Target, a nucleotidyltransferase domain-containing protein from the Terrabacteria group: MDKRKNKRKIASRETIIRKLKEATASLEKEIKIDKVYLFGSYANGNPRDYSDVDVAVISPDFGKNFINETVFLMEFFHKTGLIVEPHVYTRDEYKEAIEGTFLYDEVIQKGITI

Starting nanobody (VHH): QVQLVESGGGLVQAGGSLRLACIASGRLSSILIMAWFRQAPGKEREFVAAIDWSGGSTYYGESVKGRFTISRDNAKNTVYLQMNRLKPEDTAVYFCAAFQIERDSRGMRYLKRFWGQGTQVTVSS

In silico complex, binder last:
Amino acid sequence: MDKRKNKRKIASRETIIRKLKEATASLEKEIKIDKVYLFGSYANGNPRDYSDVDVAVISPDFGKNFINETVFLMEFFHKTGLIVEPHVYTRDEYKEAIEGTFLYDEVIQKGITI
Amino acid sequence: QVQLVESGGGLVQAGGSLRLACIASGRLSSILIMAWFRQAPGKEREFVAAIDWSGGSTYYGESVKGRFTISRDNAKNTVYLQMNRLKPEDTAVYFCAAFQIERDSRGMRYLKRFWGQGTQVTVSS
Repeated sequence: MDKRKNKRKIASRETIIRKLKEATASLEKEIKIDKVYLFGSYANGNPRDYSDVDVAVISPDFGKNFINETVFLMEFFHKTGLIVEPHVYTRDEYKEAIEGTFLYDEVIQKGITI
Repeated sequence: QVQLVESGGGLVQAGGSLRLACIASGRLSSILIMAWFRQAPGKEREFVAAIDWSGGSTYYGESVKGRFTISRDNAKNTVYLQMNRLKPEDTAVYFCAAFQIERDSRGMRYLKRFWGQGTQVTVSS
């Protein structure tokens, strides 16, 4: 299919990573960041049309109000043009991530560090 | 596991108002946030508004602050978007989203999101 005529379909993984690196640099101006991971279908290989971009952000600034922190990331990432599903994690949760946690199994082990 | 159905879209003149509704059904026990997003032709999906389901705090994108109001009726499992002073730039498909907390086998939280199918809003000049 001609990608010029179907701009709303699947972005390449390389394009997603580039946009996320740019967004992360801007986000670092607002909060301290320990890690950012791309995970889910865009990391592991078979995204569908209009698939969400799964992004985990680990920050020592998180943990005060999970709802506010989630909305902050939603508002922030919409500016990139990506449909991002943000996943907020604290520094302590990152330290506690072991086999059997979603964070360990799906994000740390299978994701791509940004 | 969560189904979201939007309604209330349609054609309206600039300066007019519409009220969207989103009815949630299925497994609702862990809904944390309900939100509205929109996607105009040829543009990326944009955050519009969100509400803390239990606490009622509201959040708005800059382009809609002062014109749109998100609210909820927990008895009806429904979130609303009141859209006033509509502009042609508000023309889009409006999507409801629900963000639910799940727990993994070790009890650590993770977020799961559900989308509705969208409702068209068209604002003519």

The site includes a helical face of the target from F66 to H78, strand residues around E85 and H87, and a helix-and-loop region from E93 to L103. The nanobody's CDR1, CDR2 and framework lie against the helical face, while CDR3 reaches across all three regions. Numbering is sequential along each chain and follows no antibody scheme. All structures and binding outcomes here are computational estimates, and none has been measured.

## Round 1: M108N

Binder M108, in CDR3, rests against target E93, E96, T101 and L103. With asparagine in its place, predicted binding is much weaker. N108 reaches only T101, and binder S105 loses its hydrogen bond to the target G100 backbone. A short polar side chain probably cannot fill the space that methionine occupies.

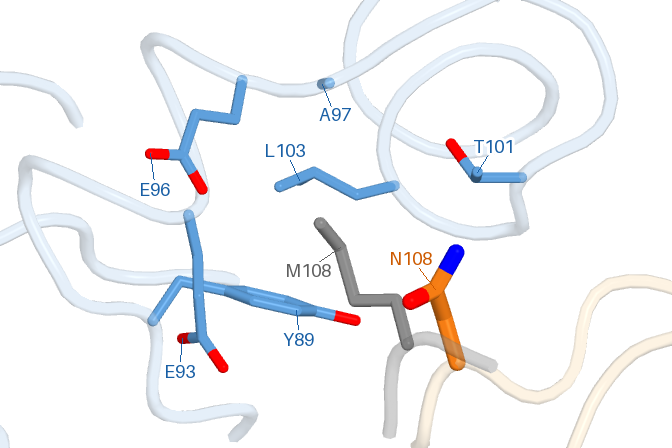
M108N beside target E93, E96, T101 and L103, with the old side chain gray, the new one orange and target residues blue. These views use one predicted model apiece and draw its polar contacts as dashes; the text counts only contacts that most of the models share.

## Round 2: L32P and Y110R

In the binder, CDR1 residue L32 touches target F66 and I67, and CDR3 residue Y110 touches target F102. The paired substitutions are predicted to be deleterious. P32 keeps I67 but loses F66, while R110 still meets F102. Reduced cover of F66 may contribute, though the two effects cannot be separated.

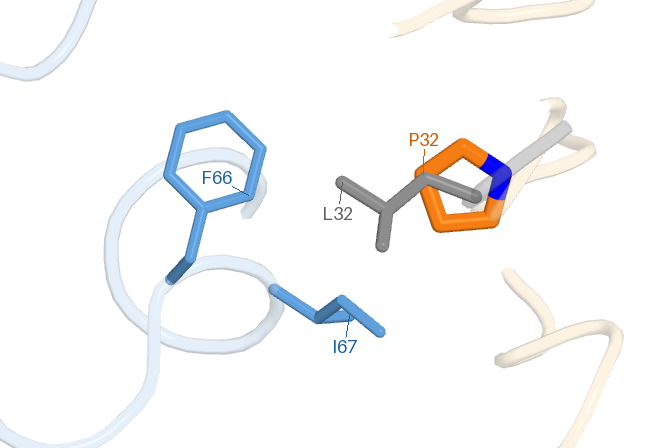
L32P with target F66 and I67.

## Round 3: Y59L

Y59 of CDR2 lies along target I67, N68 and V71 and hydrogen bonds to N68. Leucine here is expected to reduce affinity. L59 gives up all these contacts and meets target E75 instead, suggesting that tyrosine's ring and hydroxyl help seat CDR2 on the helix.

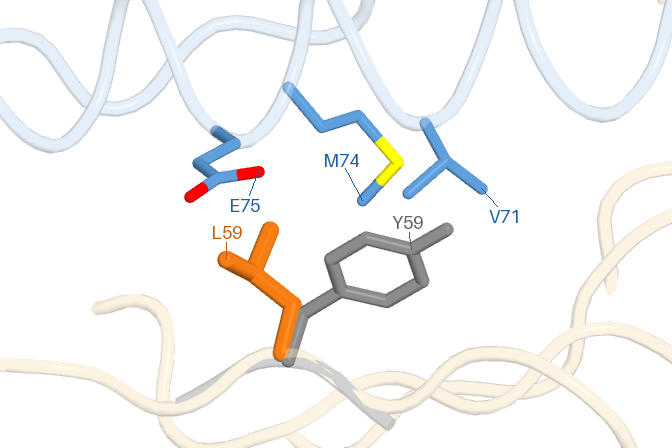
Y59L near target V71, M74 and E75, with the old binder superimposed on the new pose.

## Round 4: I33S and Y110K

These substitutions replace CDR1 residue I33, which contacts target I67 and T70, and binder Y110, beside target F102. The variant is predicted to bind far worse. Its placement on the target is too uncertain to assign contacts. Losing nonpolar surface in both loops is a plausible cause, but neither change is tested alone.

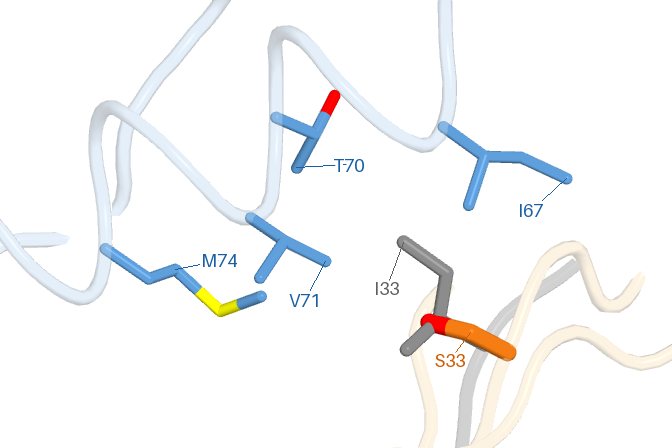
I33S near target I67, T70, V71 and M74, with the variant superimposed on the earlier design's pose.

## Round 5: L111Y

L111 in CDR3 sits against target F66. Predicted binding is weaker with tyrosine. Y111 contacts target H87 instead, and binder L32 and I101 also lose F66. The larger ring may disturb the nonpolar cluster around that phenylalanine.

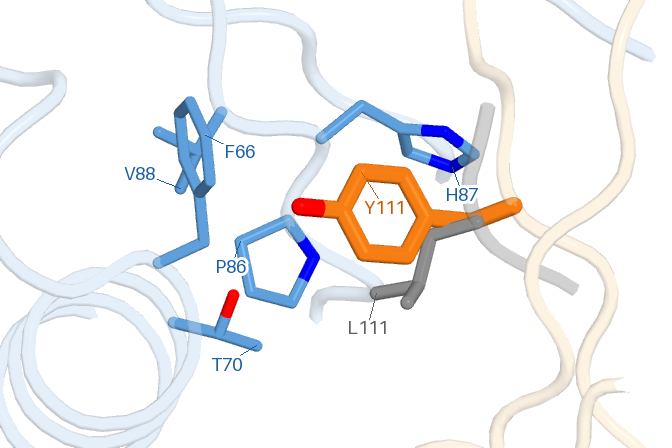
L111Y among target F66, T70, P86 and H87.

## Round 6: R113Y

Binder R113, late in CDR3, forms a salt bridge with target D52, hydrogen bonds to the V84 backbone and touches E85. Tyrosine is predicted to be beneficial, and this variant replaces the starting design as the current lead. Y113 lies against target M74, E85, P86 and H87 and hydrogen bonds to the P86 backbone, while binder F37, F47 and F99 gain contacts on the helical face. A ring spanning helix and strand apparently outweighs the lost salt bridge.

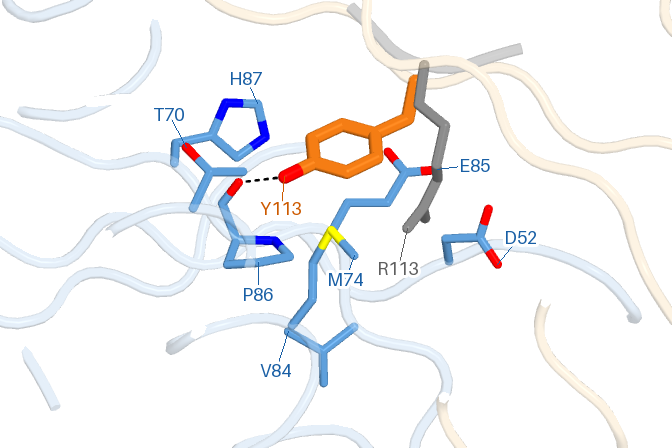
R113Y with target D52, M74 and V84 through H87.

## Round 7: R109F

In the current lead, R109 of CDR3 leans on target F66 and pairs with the charge of E93. The phenylalanine variant is predicted to bind worse. F109 only grazes target Y89. Arginine probably fits because it offers both a long stem for packing and a positive tip.

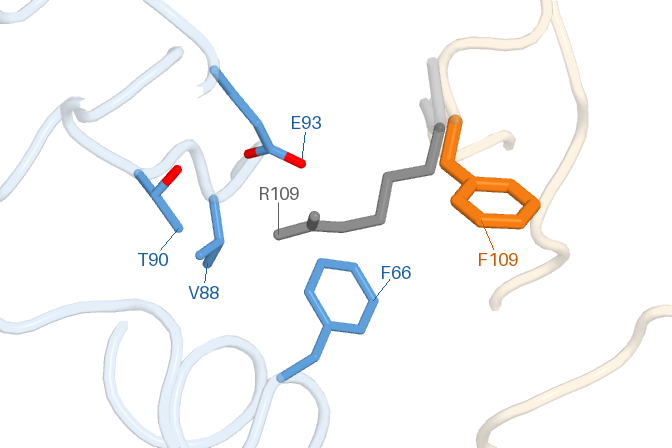
R109F near target F66, V88, T90 and E93.

## Round 8: Y110F and L111S

Binder Y110 and L111 contact target F102 and F66, respectively. Together, the substitutions are expected to enhance affinity, and both join R113Y in the current lead. F110 keeps F102, S111 meets target H87, and binder I33 and A50 gain contact with target V71, with I33 also reaching M74. A smaller residue at 111 may let the binder settle against the helix, but the gain can be credited only to the pair.

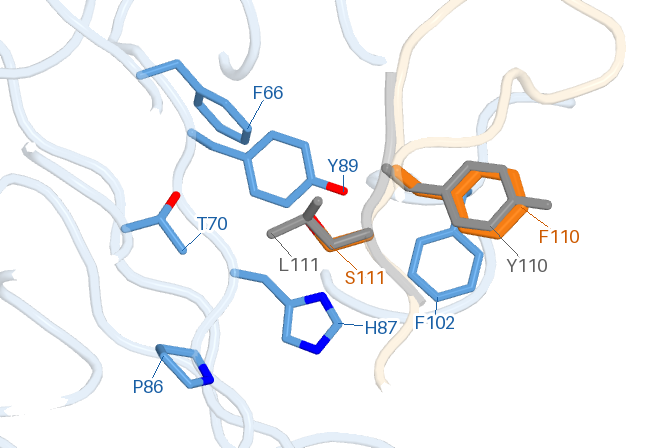
Y110F and L111S with target F66, H87, Y89 and F102.

## Round 9: D104Q and M108P

In CDR3, D104 touches target T101 and hydrogen bonds to the F102 backbone, while M108 contacts target E93, E96, T101 and L103. This combination is predicted to be deleterious. Q104 preserves the hydrogen bond, and P108 meets target Y89, E93 and L103, but binder S105 and R106 lose their contacts with target G100. Either substitution could be shifting the loop.

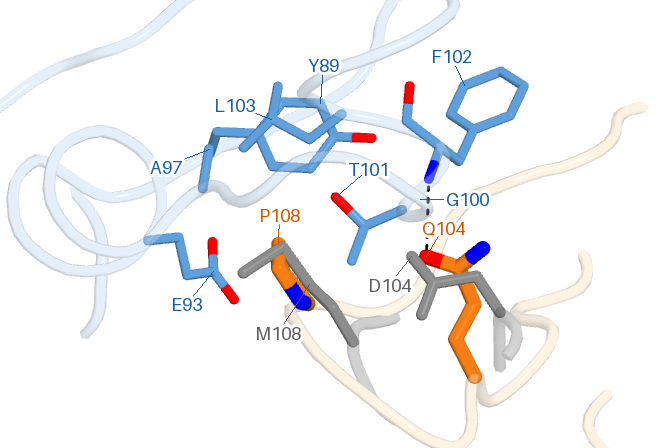
D104Q and M108P among target Y89, E93 and G100 through L103.

## Round 10: S105R

Binder S105 makes a hydrogen bond to the backbone of target G100. Arginine is predicted to be neutral, and the current lead keeps serine. R105 merely brushes G100, so the bond seems to contribute little by itself.

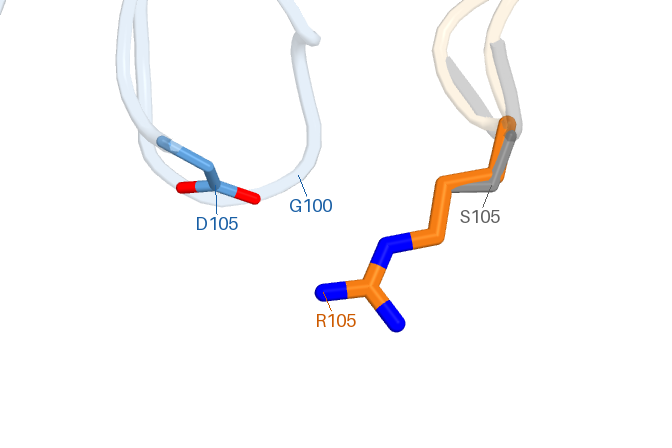
S105R beside target G100 and D105.

## Round 11: D104H

Histidine replaces binder D104, the partner of target T101 and the F102 backbone. Predicted binding is far weaker. H104 makes no consistent target contact, and binder R106 loses target I98 and its bond to the E99 backbone. The S105 hydrogen bond also disappears. Aspartate probably anchors this whole stretch of CDR3.

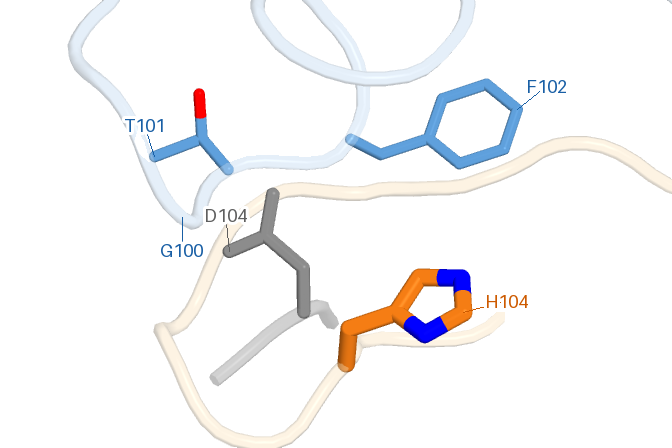
D104H with target G100, T101 and F102.

## Round 12: Y113V

Binder Y113 now contacts target M74, E85 and P86, with a hydrogen bond to the P86 backbone. Valine is expected to reduce affinity sharply. V113 retains only E85, and the helix contacts that binder I33 and A50 gain in round 8 disappear. Valine is nonpolar, but seems too short to link helix and strand, and it has no hydroxyl.

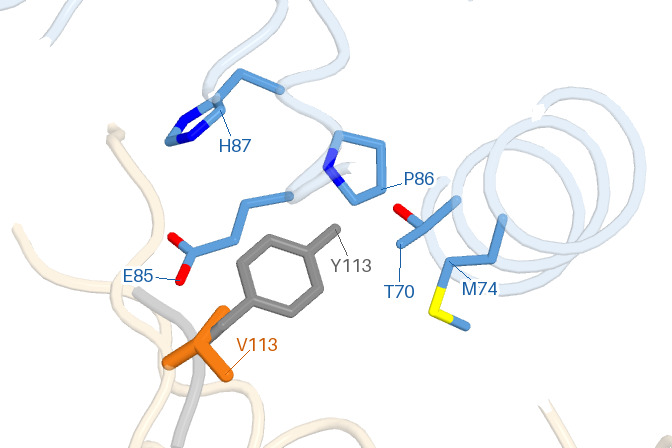
Y113V near target M74, E85, P86 and H87.

## Round 13: I101P

I101 of CDR3 is part of the cluster around target F66. The proline variant is predicted to bind worse. P101 still touches F66, but binder R109 loses a hydrogen bond to the target V88 backbone. Proline's constrained backbone may alter the path of the loop.

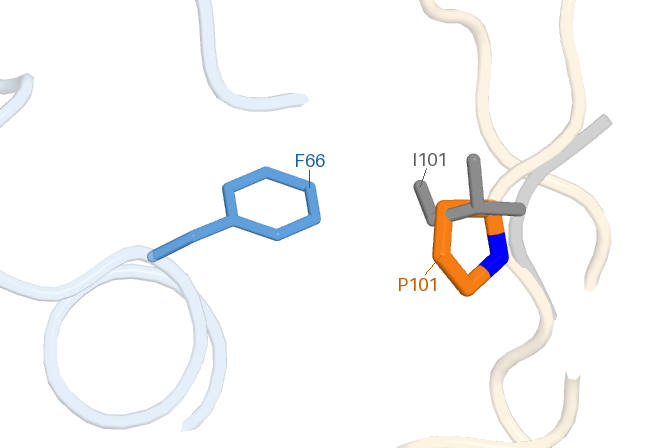
I101P beside target F66.

## Round 14: D104M

This substitution puts a nonpolar chain where binder D104 meets target T101 and bonds to the F102 backbone. It is predicted to be strongly deleterious. M104 touches F102 without the hydrogen bond, and binder S105, R106 and M108 each shed contacts. Histidine and methionine both lose this bond and cost more than the glutamine-containing pair that keeps it, which suggests a need for a well-placed hydrogen bond acceptor.

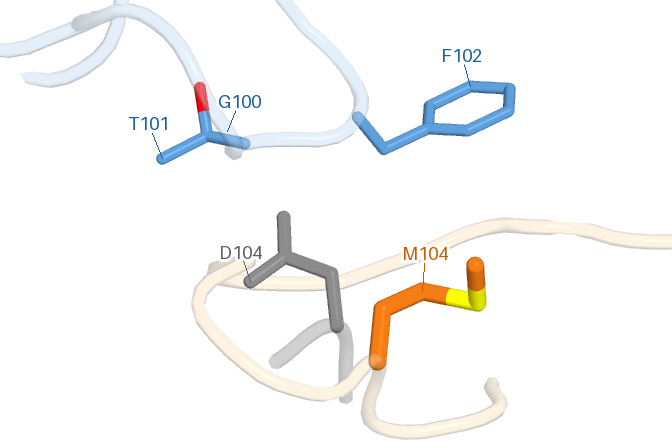
D104M with target G100, T101 and F102.

## Round 15: F110Y and Y113R

Both binder positions return to their starting residues. F110 touches target F102, while Y113 contacts target M74, E85 and P86. Predicted binding is weaker after the exchange. Y110 keeps F102. R113 regains the salt bridge to target D52 and makes a backbone hydrogen bond with E85, but loses M74 and P86. Round 6 points to position 113 as a likely cause, leaving the share of 110 unresolved.

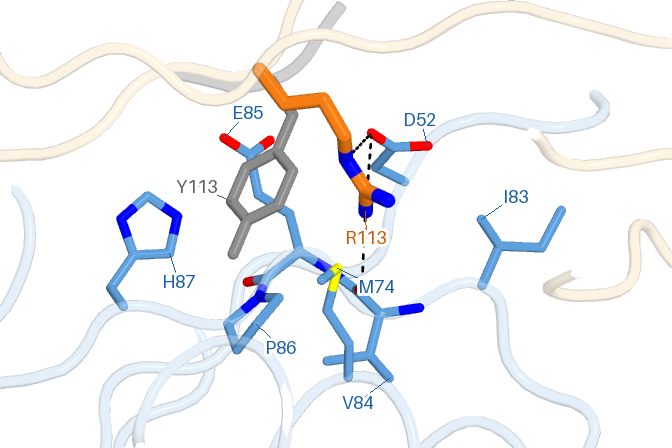
Y113R among target D52, M74, E85 and P86.

## Round 16: R106Y and R109E

Binder R106 lies along target I98, G100 and T101 and bonds to the E99 backbone, while binder R109 engages target F66, E93 and the V88 backbone. The double variant is predicted to bind much worse. Y106 keeps the packing without the hydrogen bond, and E109 only skims target Y89. Repulsion between E109 and target E93 is plausible, although either substitution may contribute.

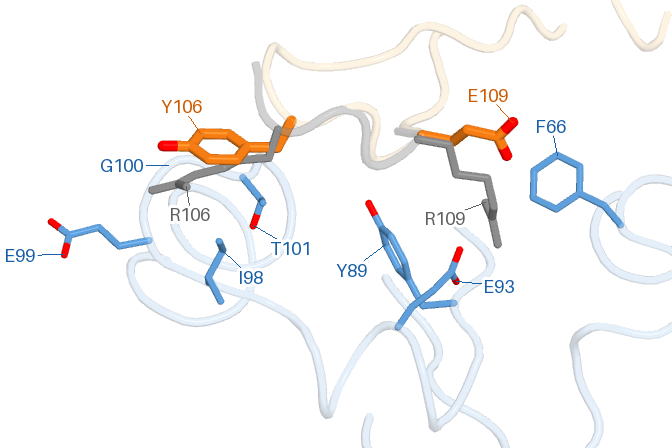
R106Y and R109E with target F66, Y89, E93 and I98 through T101.

## Round 17: F99L

F99, at the base of CDR3, contacts target F66, T70 and M74. Leucine is predicted to be beneficial and is carried into the current lead. L99 touches only F66, and binder S111 loses contact with target H87. The contacts do not explain the gain, though a smaller side chain might relieve crowding.

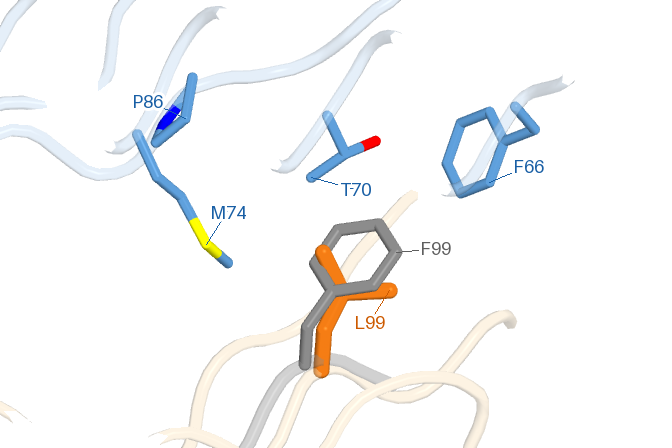
F99L near target F66, T70, M74 and P86.

## Round 18: Y113R

Binder Y113, which here contacts target M74, E85, P86 and H87 and bonds to the P86 backbone, reverts to arginine on its own. The substitution is expected to reduce affinity greatly. R113 engages only E85, through packing and a backbone hydrogen bond, and forms no salt bridge with target D52. Binder W115 also loses its hydrogen bond to E85. Contacts gained elsewhere apparently cannot replace tyrosine's link between helix and strand.

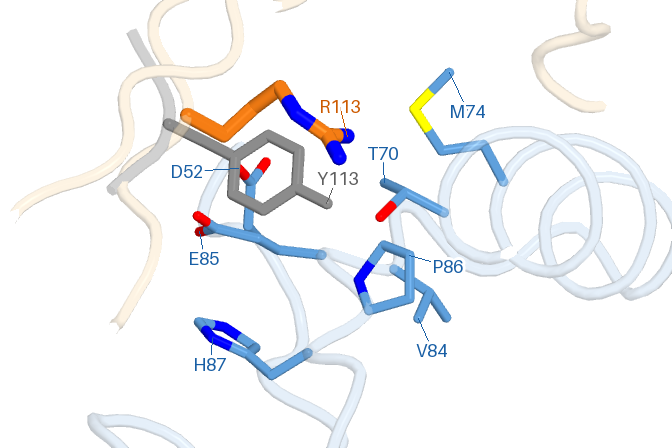
Y113R with target D52, M74, E85, P86 and H87.

## Round 19: D52L

The binder's own D52, in CDR2, rests against target I67. With leucine, predicted binding is much weaker. L52 still touches I67, but binder Y59 loses target V71, and framework contacts rearrange around target H78 and K79. The local contact offers no explanation, although the distant changes suggest a shift along the helix.

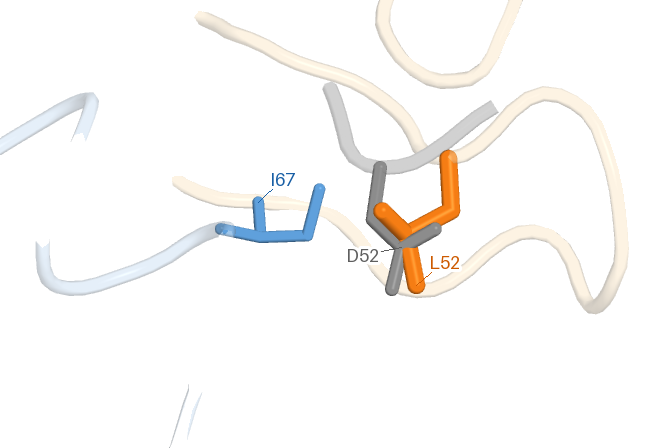
Binder substitution D52L beside target I67.

## The resulting design

The best design overall: QVQLVESGGGLVQAGGSLRLACIASGRLSSILIMAWFRQAPGKEREFVAAIDWSGGSTYYGESVKGRFTISRDNAKNTVYLQMNRLKPEDTAVYFCAALQIERDSRGMRFSKYFWGQGTQVTVSS

It carries F99L, Y110F, L111S and R113Y. It is predicted to bind far better than the starting nanobody, and its interface is modelled with confidence.

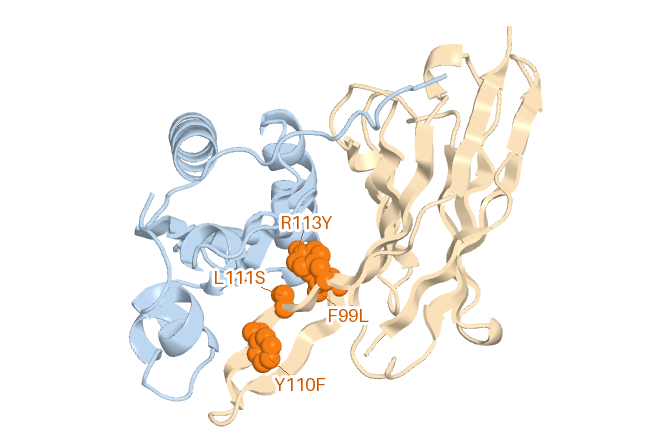
The whole final complex, with the target pale blue, the binder pale orange and side chains that differ from the start as orange spheres.

## What the target wants from a binder

The predictions favor tyrosine at binder position 113, where it reaches from target M74 to the strand and bonds to the P86 backbone. At the target's E93 to L103 region, they favor aspartate at binder position 104 for the F102 backbone, a long nonpolar methionine at 108, and arginine at 109 to pair with target E93 while covering F66. Binder position 105 appears more permissive, accepting arginine as well as serine.

Along the helical face, the favored design sets nonpolar binder residues L32, I33, L99 and I101 around target F66 and I67, with binder Y59 bonding to target N68 and framework F37 and F47 covering target M74. Leucine is preferred to phenylalanine at binder position 99, while F110 and S111 are supported as a pair.

In the binder, the predictions argue against losing the hydrogen bond at 104, a short polar residue at 108, removing the positive charge at 109, and valine or arginine at 113. They also disfavor proline at 101, tyrosine at 111 and leucine at 52 or 59. A nearby nonpolar patch is therefore not reason enough to choose a hydrophobic residue: the predictions favor side chains whose size and hydrogen bonding both match the surface they face.